The site on this target, an isochorismatase-like domain-containing protein, poses a mixed chemical problem. Arginines, aspartates and asparagines lie among proline and aromatic rings, and much of the surface is loop. A binder has to cover the nonpolar parts without stripping water from polar groups that it cannot pair with.

Target sequence: MTQSLNIDRDRTAVVIMDFQQRIIANNASEPENVVKQASAVLQGARTAGIPVIYVMHRGGPFAEYAPDVELHEGVPPAEGEMVITKTRPGPFSTTNLDVTLRELGRDTIVIMGVSTSGCVLSCTRWAVDVNYKFIVVADACSDGDPEVHRVLTEKVYPRQGTVINTQEFLSAI

Starting design, a 68-residue minibinder: MTELEELNQLVAELRAVKREQGSISADAQDFLMYVAGPGDAPVIEPSSPEALRHFIAQGRELLREARR

The predicted pose of the binder on its target:
Amino acid sequence: MTQSLNIDRDRTAVVIMDFQQRIIANNASEPENVVKQASAVLQGARTAGIPVIYVMHRGGPFAEYAPDVELHEGVPPAEGEMVITKTRPGPFSTTNLDVTLRELGRDTIVIMGVSTSGCVLSCTRWAVDVNYKFIVVADACSDGDPEVHRVLTEKVYPRQGTVINTQEFLSAI
Amino acid sequence: MTELEELNQLVAELRAVKREQGSISADAQDFLMYVAGPGDAPVIEPSSPEALRHFIAQGRELLREARR
């Protein structure tokens, strides 16, 4: 019998990172599936009353508006959900994400993003350093190199946090 | 030369500068990662002529900076 994971809805926020058209096209091995899984996580989180925060990359070539850098149409923000812009790979260093999570009373972050070795890696490292618990939803993350994704989700992230799939997330909320 | 061929040429030149100098700026690295994609793969064609021209302008600026 496998013990079920319980996610504390009152202490948890979902952070979805870099689900933008061109980032997914360039850096997701299974672009349709990663969007499908992220959409399911978002719907579950919203039904459970868990806040969702979007983080968009707008550094470097993305500093100005361009059609390819918009959020993927499969994961539109719901009314009232925050969309934060960052100018570096990590979601914390150039944003108010830490302050936002603290003000919402959230000490646990559920992480989805593209790529697994980019924004997700940076997010997990920073989160641990500032005492967040993290939960990576592995099938709602993707990397252009499937081996890199596997090593990070199976060998690296479980050492400092929790790694689950979308079905496990939905069962735990 | 088509605009897509120009973008691929700008990417190739930035990659060559990185190899020759052993590094490039953070902004140029973002361009190579997010506009061009990982490795030496050809650029995925942008969704519109406007996006293509935007990326070309960015690539030109970054290459100019890298060669300064």

Every structure and every effect on binding here comes from computation, not experiment.

At the start, the binder's second helix places Asp27 by target Arg88, Asp30 by target His57, and Tyr34 against target Ile23, His57 and Phe62. The following loop hydrogen-bonds to target Arg22 and Asp68, and the third helix lies across target Arg22, Pro61, Ala66 and Pro67. Each variant is made from the best design so far, the incumbent. Residues not marked as the target's belong to the binder.

## Variant 1: Ala51Ser

Set against the incumbent, the Ala51Ser variant is predicted to be an equivalent binder. In the third helix, Ala51 rests on target Pro67, whereas serine hydrogen-bonds to target Asp68. Elsewhere, Asp30 loses its bond to target His57. The gains and losses may simply cancel, and alanine stays.

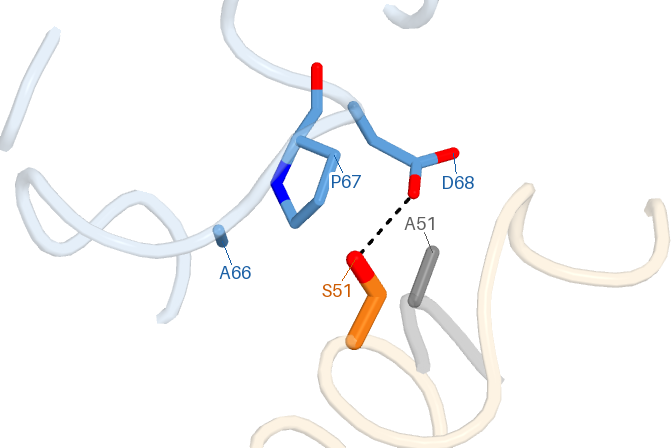
Ala51Ser beside target Ala66, Pro67 and Asp68, with the old side chain gray, the new one orange and target residues blue. The close-ups each come from a single predicted structure, whose polar contacts are dashed; the text counts only contacts that most of the models share.

## Variant 2: His54Asp and Phe55Ile

After His54Asp and Phe55Ile, the binder shows a large loss in predicted affinity. In the incumbent's third helix, His54 bonds to the backbone of target Pro61 and touches target Ala66, while Phe55 lies against target Arg22. The variant cannot be placed reliably on the target. Removing both rings plausibly costs packing, but neither edit can be singled out, and both are dropped.

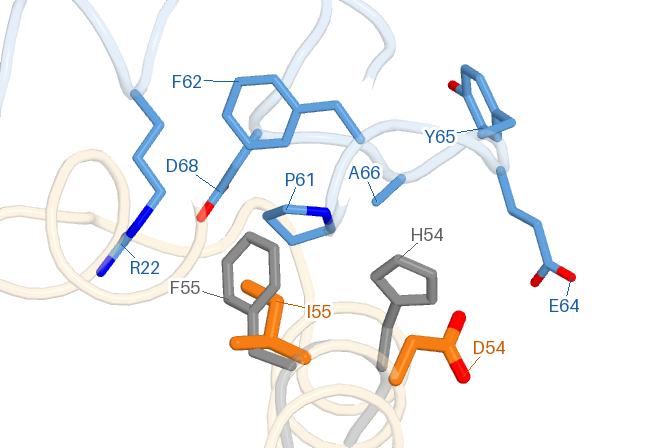
His54Asp and Phe55Ile laid onto the earlier design's pose, near target Arg22, Pro61, Phe62 and Ala66.

## Variant 3: Ser47Thr and Phe55Arg

With Ser47Thr and Phe55Arg, modelled affinity falls steeply. Loop residue Ser47 normally holds target Asp68 through both backbone and hydroxyl. The variant's binding geometry is uncertain, so explanations are guesses: threonine's methyl could crowd the loop, and arginine at 55 could repel target Arg22. Neither edit is kept.

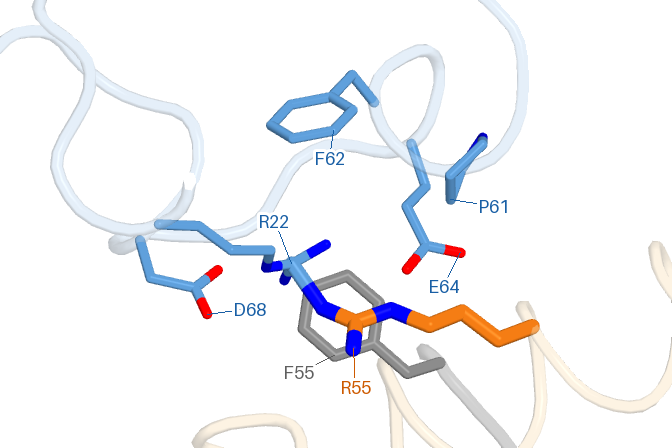
Phe55Arg with target Arg22, Pro61, Phe62, Glu64 and Asp68.

## Variant 4: Glu45Asp and Ala51Asn

The binder carrying Glu45Asp and Ala51Asn is expected to bind more weakly than the incumbent. Before the edits, Glu45 in the loop only grazes target Arg22, and Ala51 sits on target Pro67. No trustworthy arrangement emerges afterwards, and the old contacts do not reveal which edit is responsible. The starting design remains the incumbent.

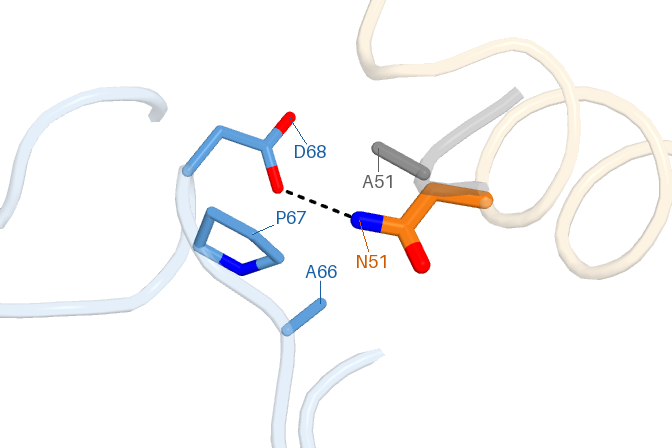
Ala51Asn next to target Ala66, Pro67 and Asp68.

## Variant 5: Tyr34Phe

As a result of Tyr34Phe, predicted affinity is gained. Without its hydroxyl, this second-helix ring still meets target Ile23 and Phe62, but exchanges target His57 for target Val69. Its backbone keeps the bond to target Asn26 and also reaches target Arg22. Nearby, the Met33 backbone bonds to target Asn27, while Ile44 loses contact with target Asn26.

The tyrosine hydroxyl has no evident partner on the target, so removing it probably makes the ring cheaper to bury. This variant becomes the incumbent.

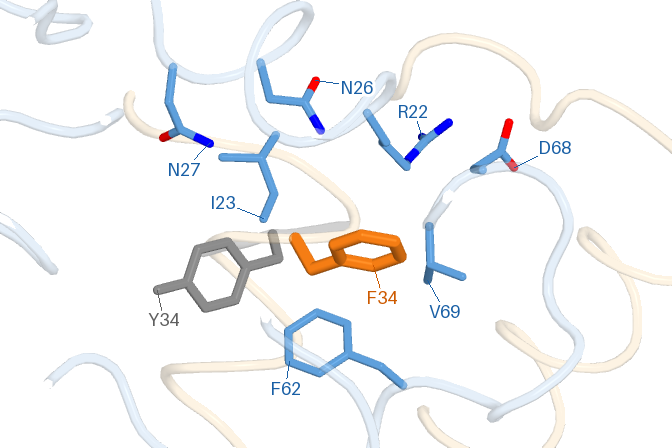
Tyr34Phe among target Arg22, Ile23, Asn26, Phe62 and Val69.

## Variant 6: Asp27Ala and Gly37Tyr

The sequence containing Asp27Ala and Gly37Tyr is modelled to bind far more loosely. Alanine cannot make the salt bridge from the second helix to target Arg88, and tyrosine adds bulk where a loop glycine skims target Asn26 and Asn27. Either could do harm, and there is no dependable model of the complex to decide between them. Both are discarded.

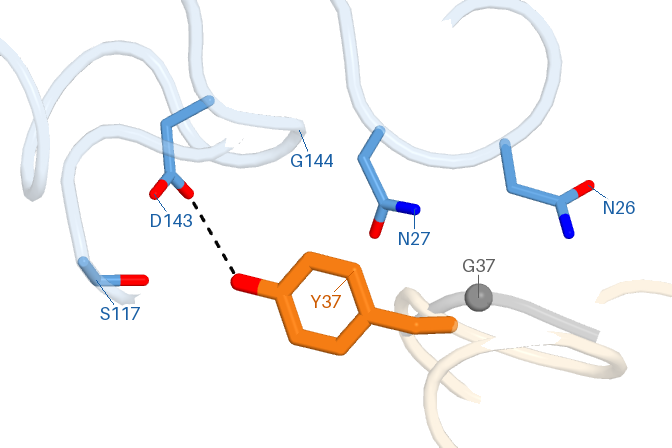
Gly37Tyr with target Asn26, Asn27, Ser117, Asp143 and Gly144.

## Variant 7: Asp30Glu and Phe31Trp

The variant with Asp30Glu and Phe31Trp is computed to be about as good a binder as the incumbent. Asp30, which at this stage pairs with target Arg88, gives way to a glutamate that bonds to target His57 and leans on target Phe62 and Pro89. Next along the second helix, the ring at 31 moves from target Pro61 to target Phe62. Gln58 and Leu62 also engage that phenylalanine, while Phe34 leaves it. Contacts seem to be redistributed without net benefit, and the incumbent stands.

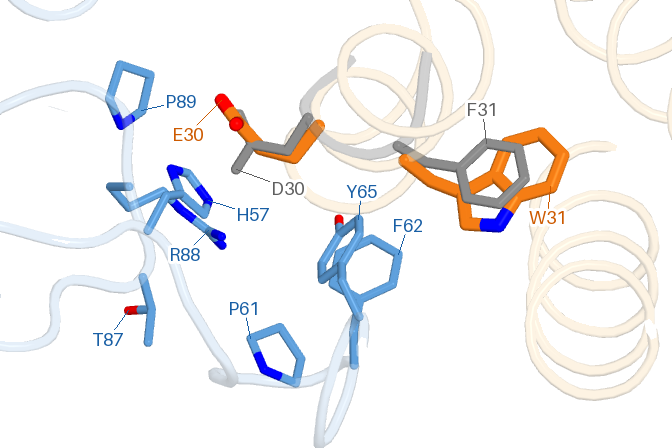
Asp30Glu and Phe31Trp near target His57, Pro61, Phe62, Arg88 and Pro89.

## Variant 8: Ala51Thr

After Ala51Thr, predicted affinity is on a par with the incumbent's. Alanine's packing against target Pro67 becomes a light brush with target Ala66, Pro67 and Asp68. Together with the serine result, this suggests that the position tolerates small side chains without rewarding a hydroxyl. Alanine is retained.

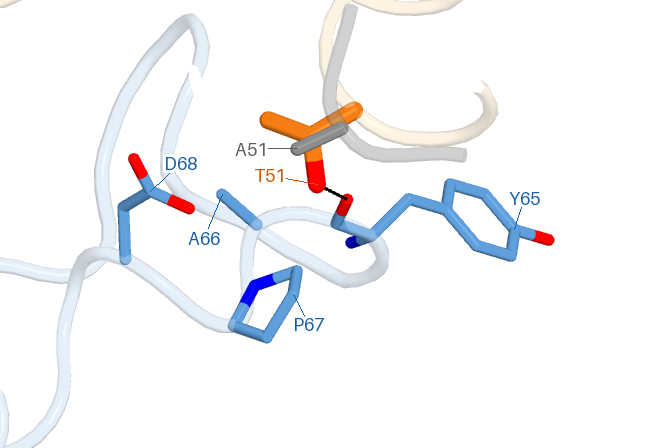
Ala51Thr alongside target Tyr65, Ala66, Pro67 and Asp68.

## Variant 9: Ser47Leu and Phe55Gln

For Ser47Leu with Phe55Gln, computed affinity drops sharply. Leucine has no hydroxyl to offer target Asp68, and glutamine replaces the ring lying on target Arg22 with a flexible polar chain. Where this variant sits is unresolved, so both remain possible causes. Neither goes forward.

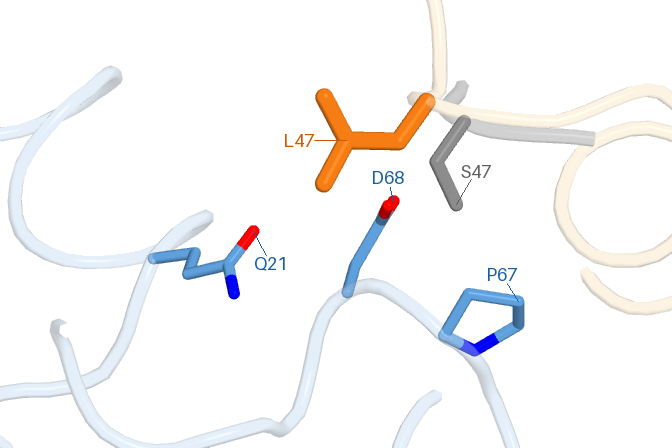
Ser47Leu with target Gln21, Pro67 and Asp68.

## Variant 10: Val35Tyr and Gly59Ala

With Val35Tyr and Gly59Ala, the binder is predicted to bind more strongly. In the incumbent's second helix, Val35 engages target Arg22 and Asn26 through its backbone. Tyrosine keeps those bonds, lays its ring on target Phe62 and hydrogen-bonds to the backbone of target Gly59. Phe34 shifts onto target Pro89, giving up target Arg22, Phe62 and Val69, and Pro38 meets target Asn26.

Unlike the hydroxyl removed at 34, this one finds a partner. The binder's own residue 59 has no lasting target contact before or after, but alanine may stabilize the third helix better than glycine, so the credit cannot be divided. Both edits enter the incumbent.

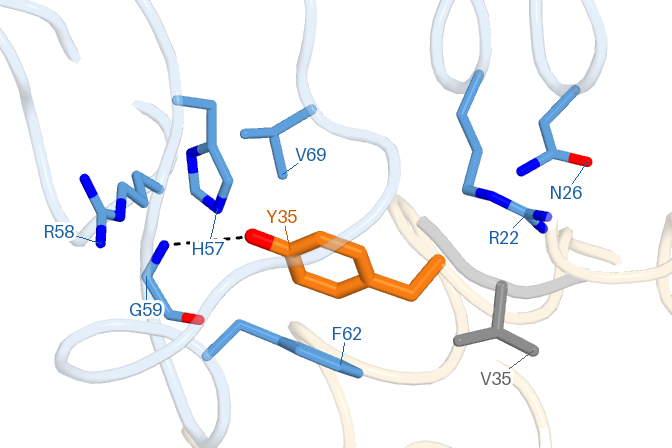
Val35Tyr among target Arg22, Asn26, Gly59 and Phe62.

## Variant 11: Met33Glu and Gln58Ala

Set against that incumbent, the variant with Met33Glu and Gln58Ala is a stronger binder in the model. Residue 33 in the second helix keeps its backbone bond to target Asn27, and residue 58 in the third still touches target Pro61 and Phe62. What is new is Leu62 settling on target Pro61. A smaller side chain at 58 may let the helix fit more closely, though the contacts explain little and glutamate could also contribute. Both are carried forward.

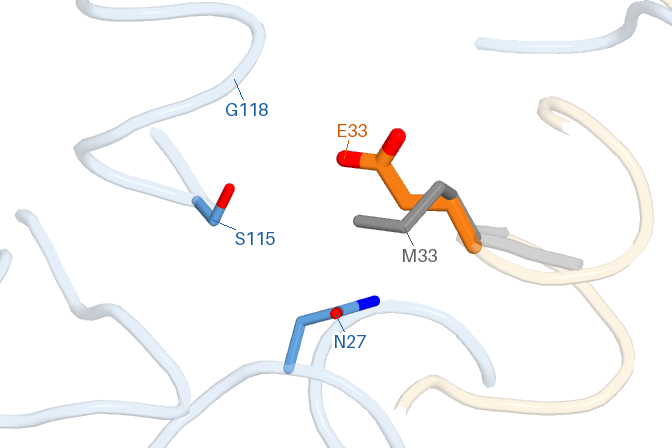
Met33Glu near target Asn27, Ser115 and Gly118.

## Variant 12: Ala36Leu and Glu45Asp

Ala36Leu and Glu45Asp bring a large loss in expected affinity. Ala36, at the end of the second helix, is just within reach of target Asn26, and the Glu45 backbone now bonds to target Arg22. The variant has no well-defined placement. Leucine might crowd the end of the helix, or aspartate might alter the loop's preferred shape. The incumbent is unchanged.

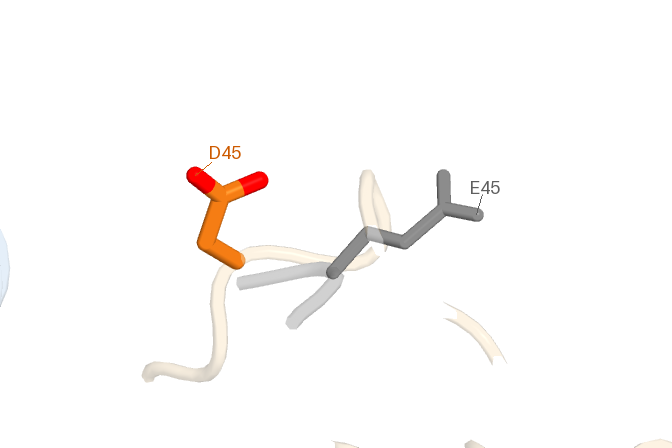
Glu45Asp, with no target residue close enough to be drawn.

## Variant 13: Ala26Ile and Ile44Gln

With Ala26Ile and Ile44Gln, predicted affinity falls a long way. Isoleucine at 26, in the second helix, turns a glancing contact with target Arg88 into real packing. In the loop, Gln44 keeps the backbone bond to target Arg22 but loses isoleucine's contact with target Ala25. Asp27 and Asp30 also lose contacts around target Gly59 and Gly60. Either lost nonpolar packing or a displaced helix could be the cause, and both edits are rejected.

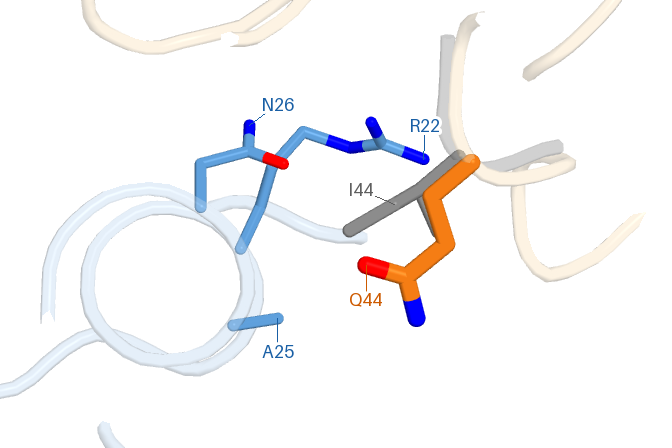
Ile44Gln beside target Arg22, Ala25 and Asn26.

## Variant 14: Phe34Ser

The Phe34Ser binder is computed to bind far more weakly than the incumbent. Serine preserves the backbone bond to target Asn26 and still touches target Ile23, but no longer reaches target His57 or Pro89. Asp27 and Asp30 again lose contacts at target Gly59 and Gly60. Because the edit stands alone, the loss traces to this position: the ring probably fills a space that a small polar side chain leaves empty. Phe34 stays.

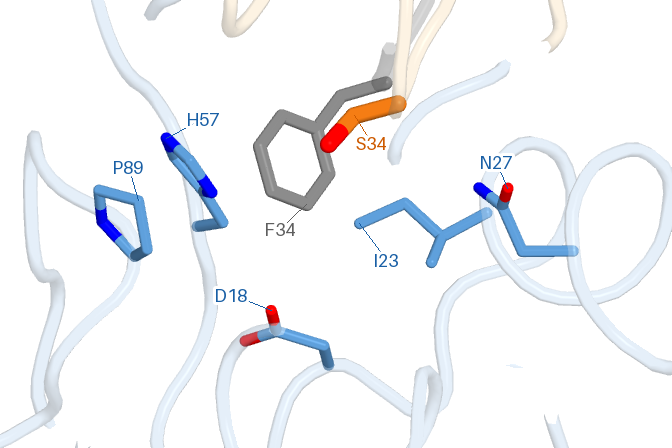
Phe34Ser with target Asp18, Ile23, Asn27, His57 and Pro89.

## Variant 15: Ala51Met and Phe55Leu

As a result of Ala51Met and Phe55Leu, much predicted affinity is lost. Residue 51 moves from target Pro67 to target Ala66. Where Phe55 spans target Arg22, Phe62 and Pro67, leucine merely brushes the arginine, and Asp27 and Asp30 lose packing at target Gly59 and Gly60. Hydrophobicity alone may be insufficient at 55, although methionine could share the blame. Neither is adopted.

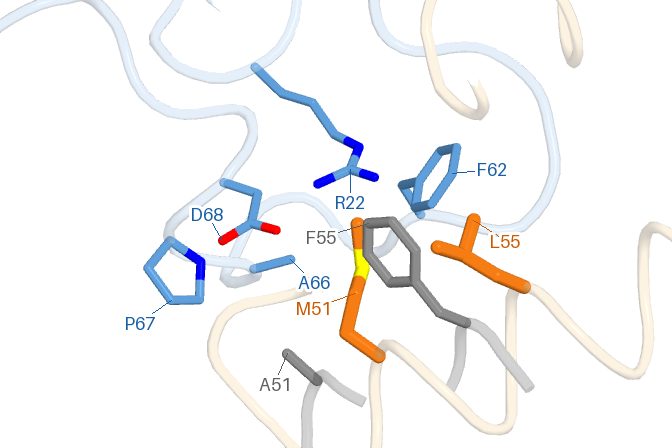
Ala51Met and Phe55Leu near target Arg22, Phe62, Ala66 and Pro67.

## Variant 16: Phe55Gln

The sequence containing Phe55Gln is expected to bind far more loosely. The ring's contacts with target Arg22, Phe62 and Pro67 disappear, and glutamine finds no stable replacement. Ala26 and Asp30 engage target Arg88, but Asp30 loses packing on target His57 and Gly59 and its bond to target Gly60.

This isolates position 55 and suggests that its broad, flat ring helps seat the whole binder. It also fits the earlier losses involving Phe55, without clearing the edits that accompanied them. Phenylalanine is kept.

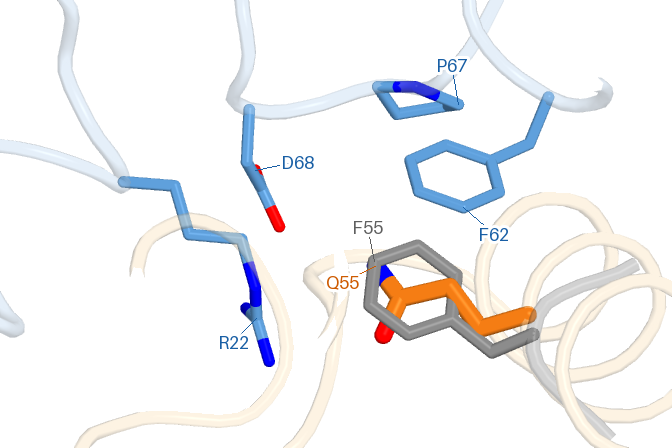
Phe55Gln with target Arg22, Phe62, Pro67 and Asp68.

## The resulting design

The best design carries Met33Glu, Tyr34Phe, Val35Tyr, Gln58Ala and Gly59Ala. It is predicted to bind far better than the start, with a confidently modelled interface.

Final sequence: MTELEELNQLVAELRAVKREQGSISADAQDFLEFYAGPGDAPVIEPSSPEALRHFIAAARELLREARR

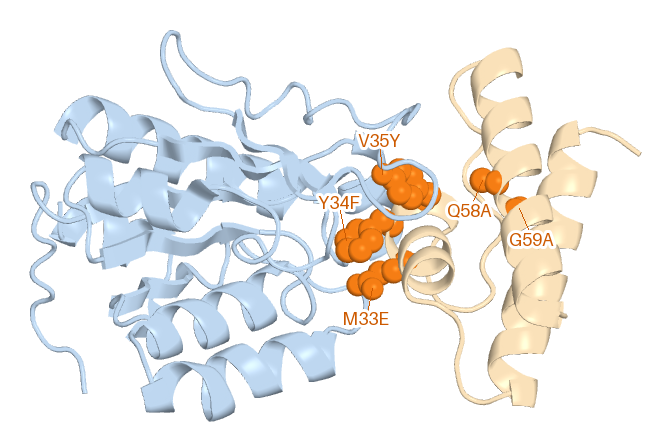
The whole final complex, with the target pale blue, the binder pale orange and side chains that differ from the start shown as orange spheres.

## What this target wants

The predictions favor an aromatic center. The firmest evidence, from single edits, is for Phe34 against target Ile23, His57 and Pro89, and for Phe55 across target Arg22, Phe62 and Pro67. Tyr35, with its ring on target Phe62 and its hydroxyl paired to target backbone, is favored together with Ala59, as is Ala58 together with Glu33. Phe31, Ala58 and Leu62 provide nonpolar cover for target Pro61.

Around that center, the favored design keeps short polar side chains: Asp27 for target Arg88, Asp30 for target His57 and Gly60, and Ser47 for target Asp68. Ile44 covers target Ala25, and backbone groups at 33 to 35, 44 and 45 pair with the target helix bearing Arg22, Asn26 and Asn27. No single edit establishes how much these contacts are worth. Position 51 accepts alanine, serine or threonine about equally.

The predictions argue most clearly against replacing the rings at 34 or 55 with smaller polar side chains. More tentatively, since the edits come in pairs, they disfavor bulk at 36 or 37, changes to loop residues 44, 45 and 47, and removal of Asp27 or His54.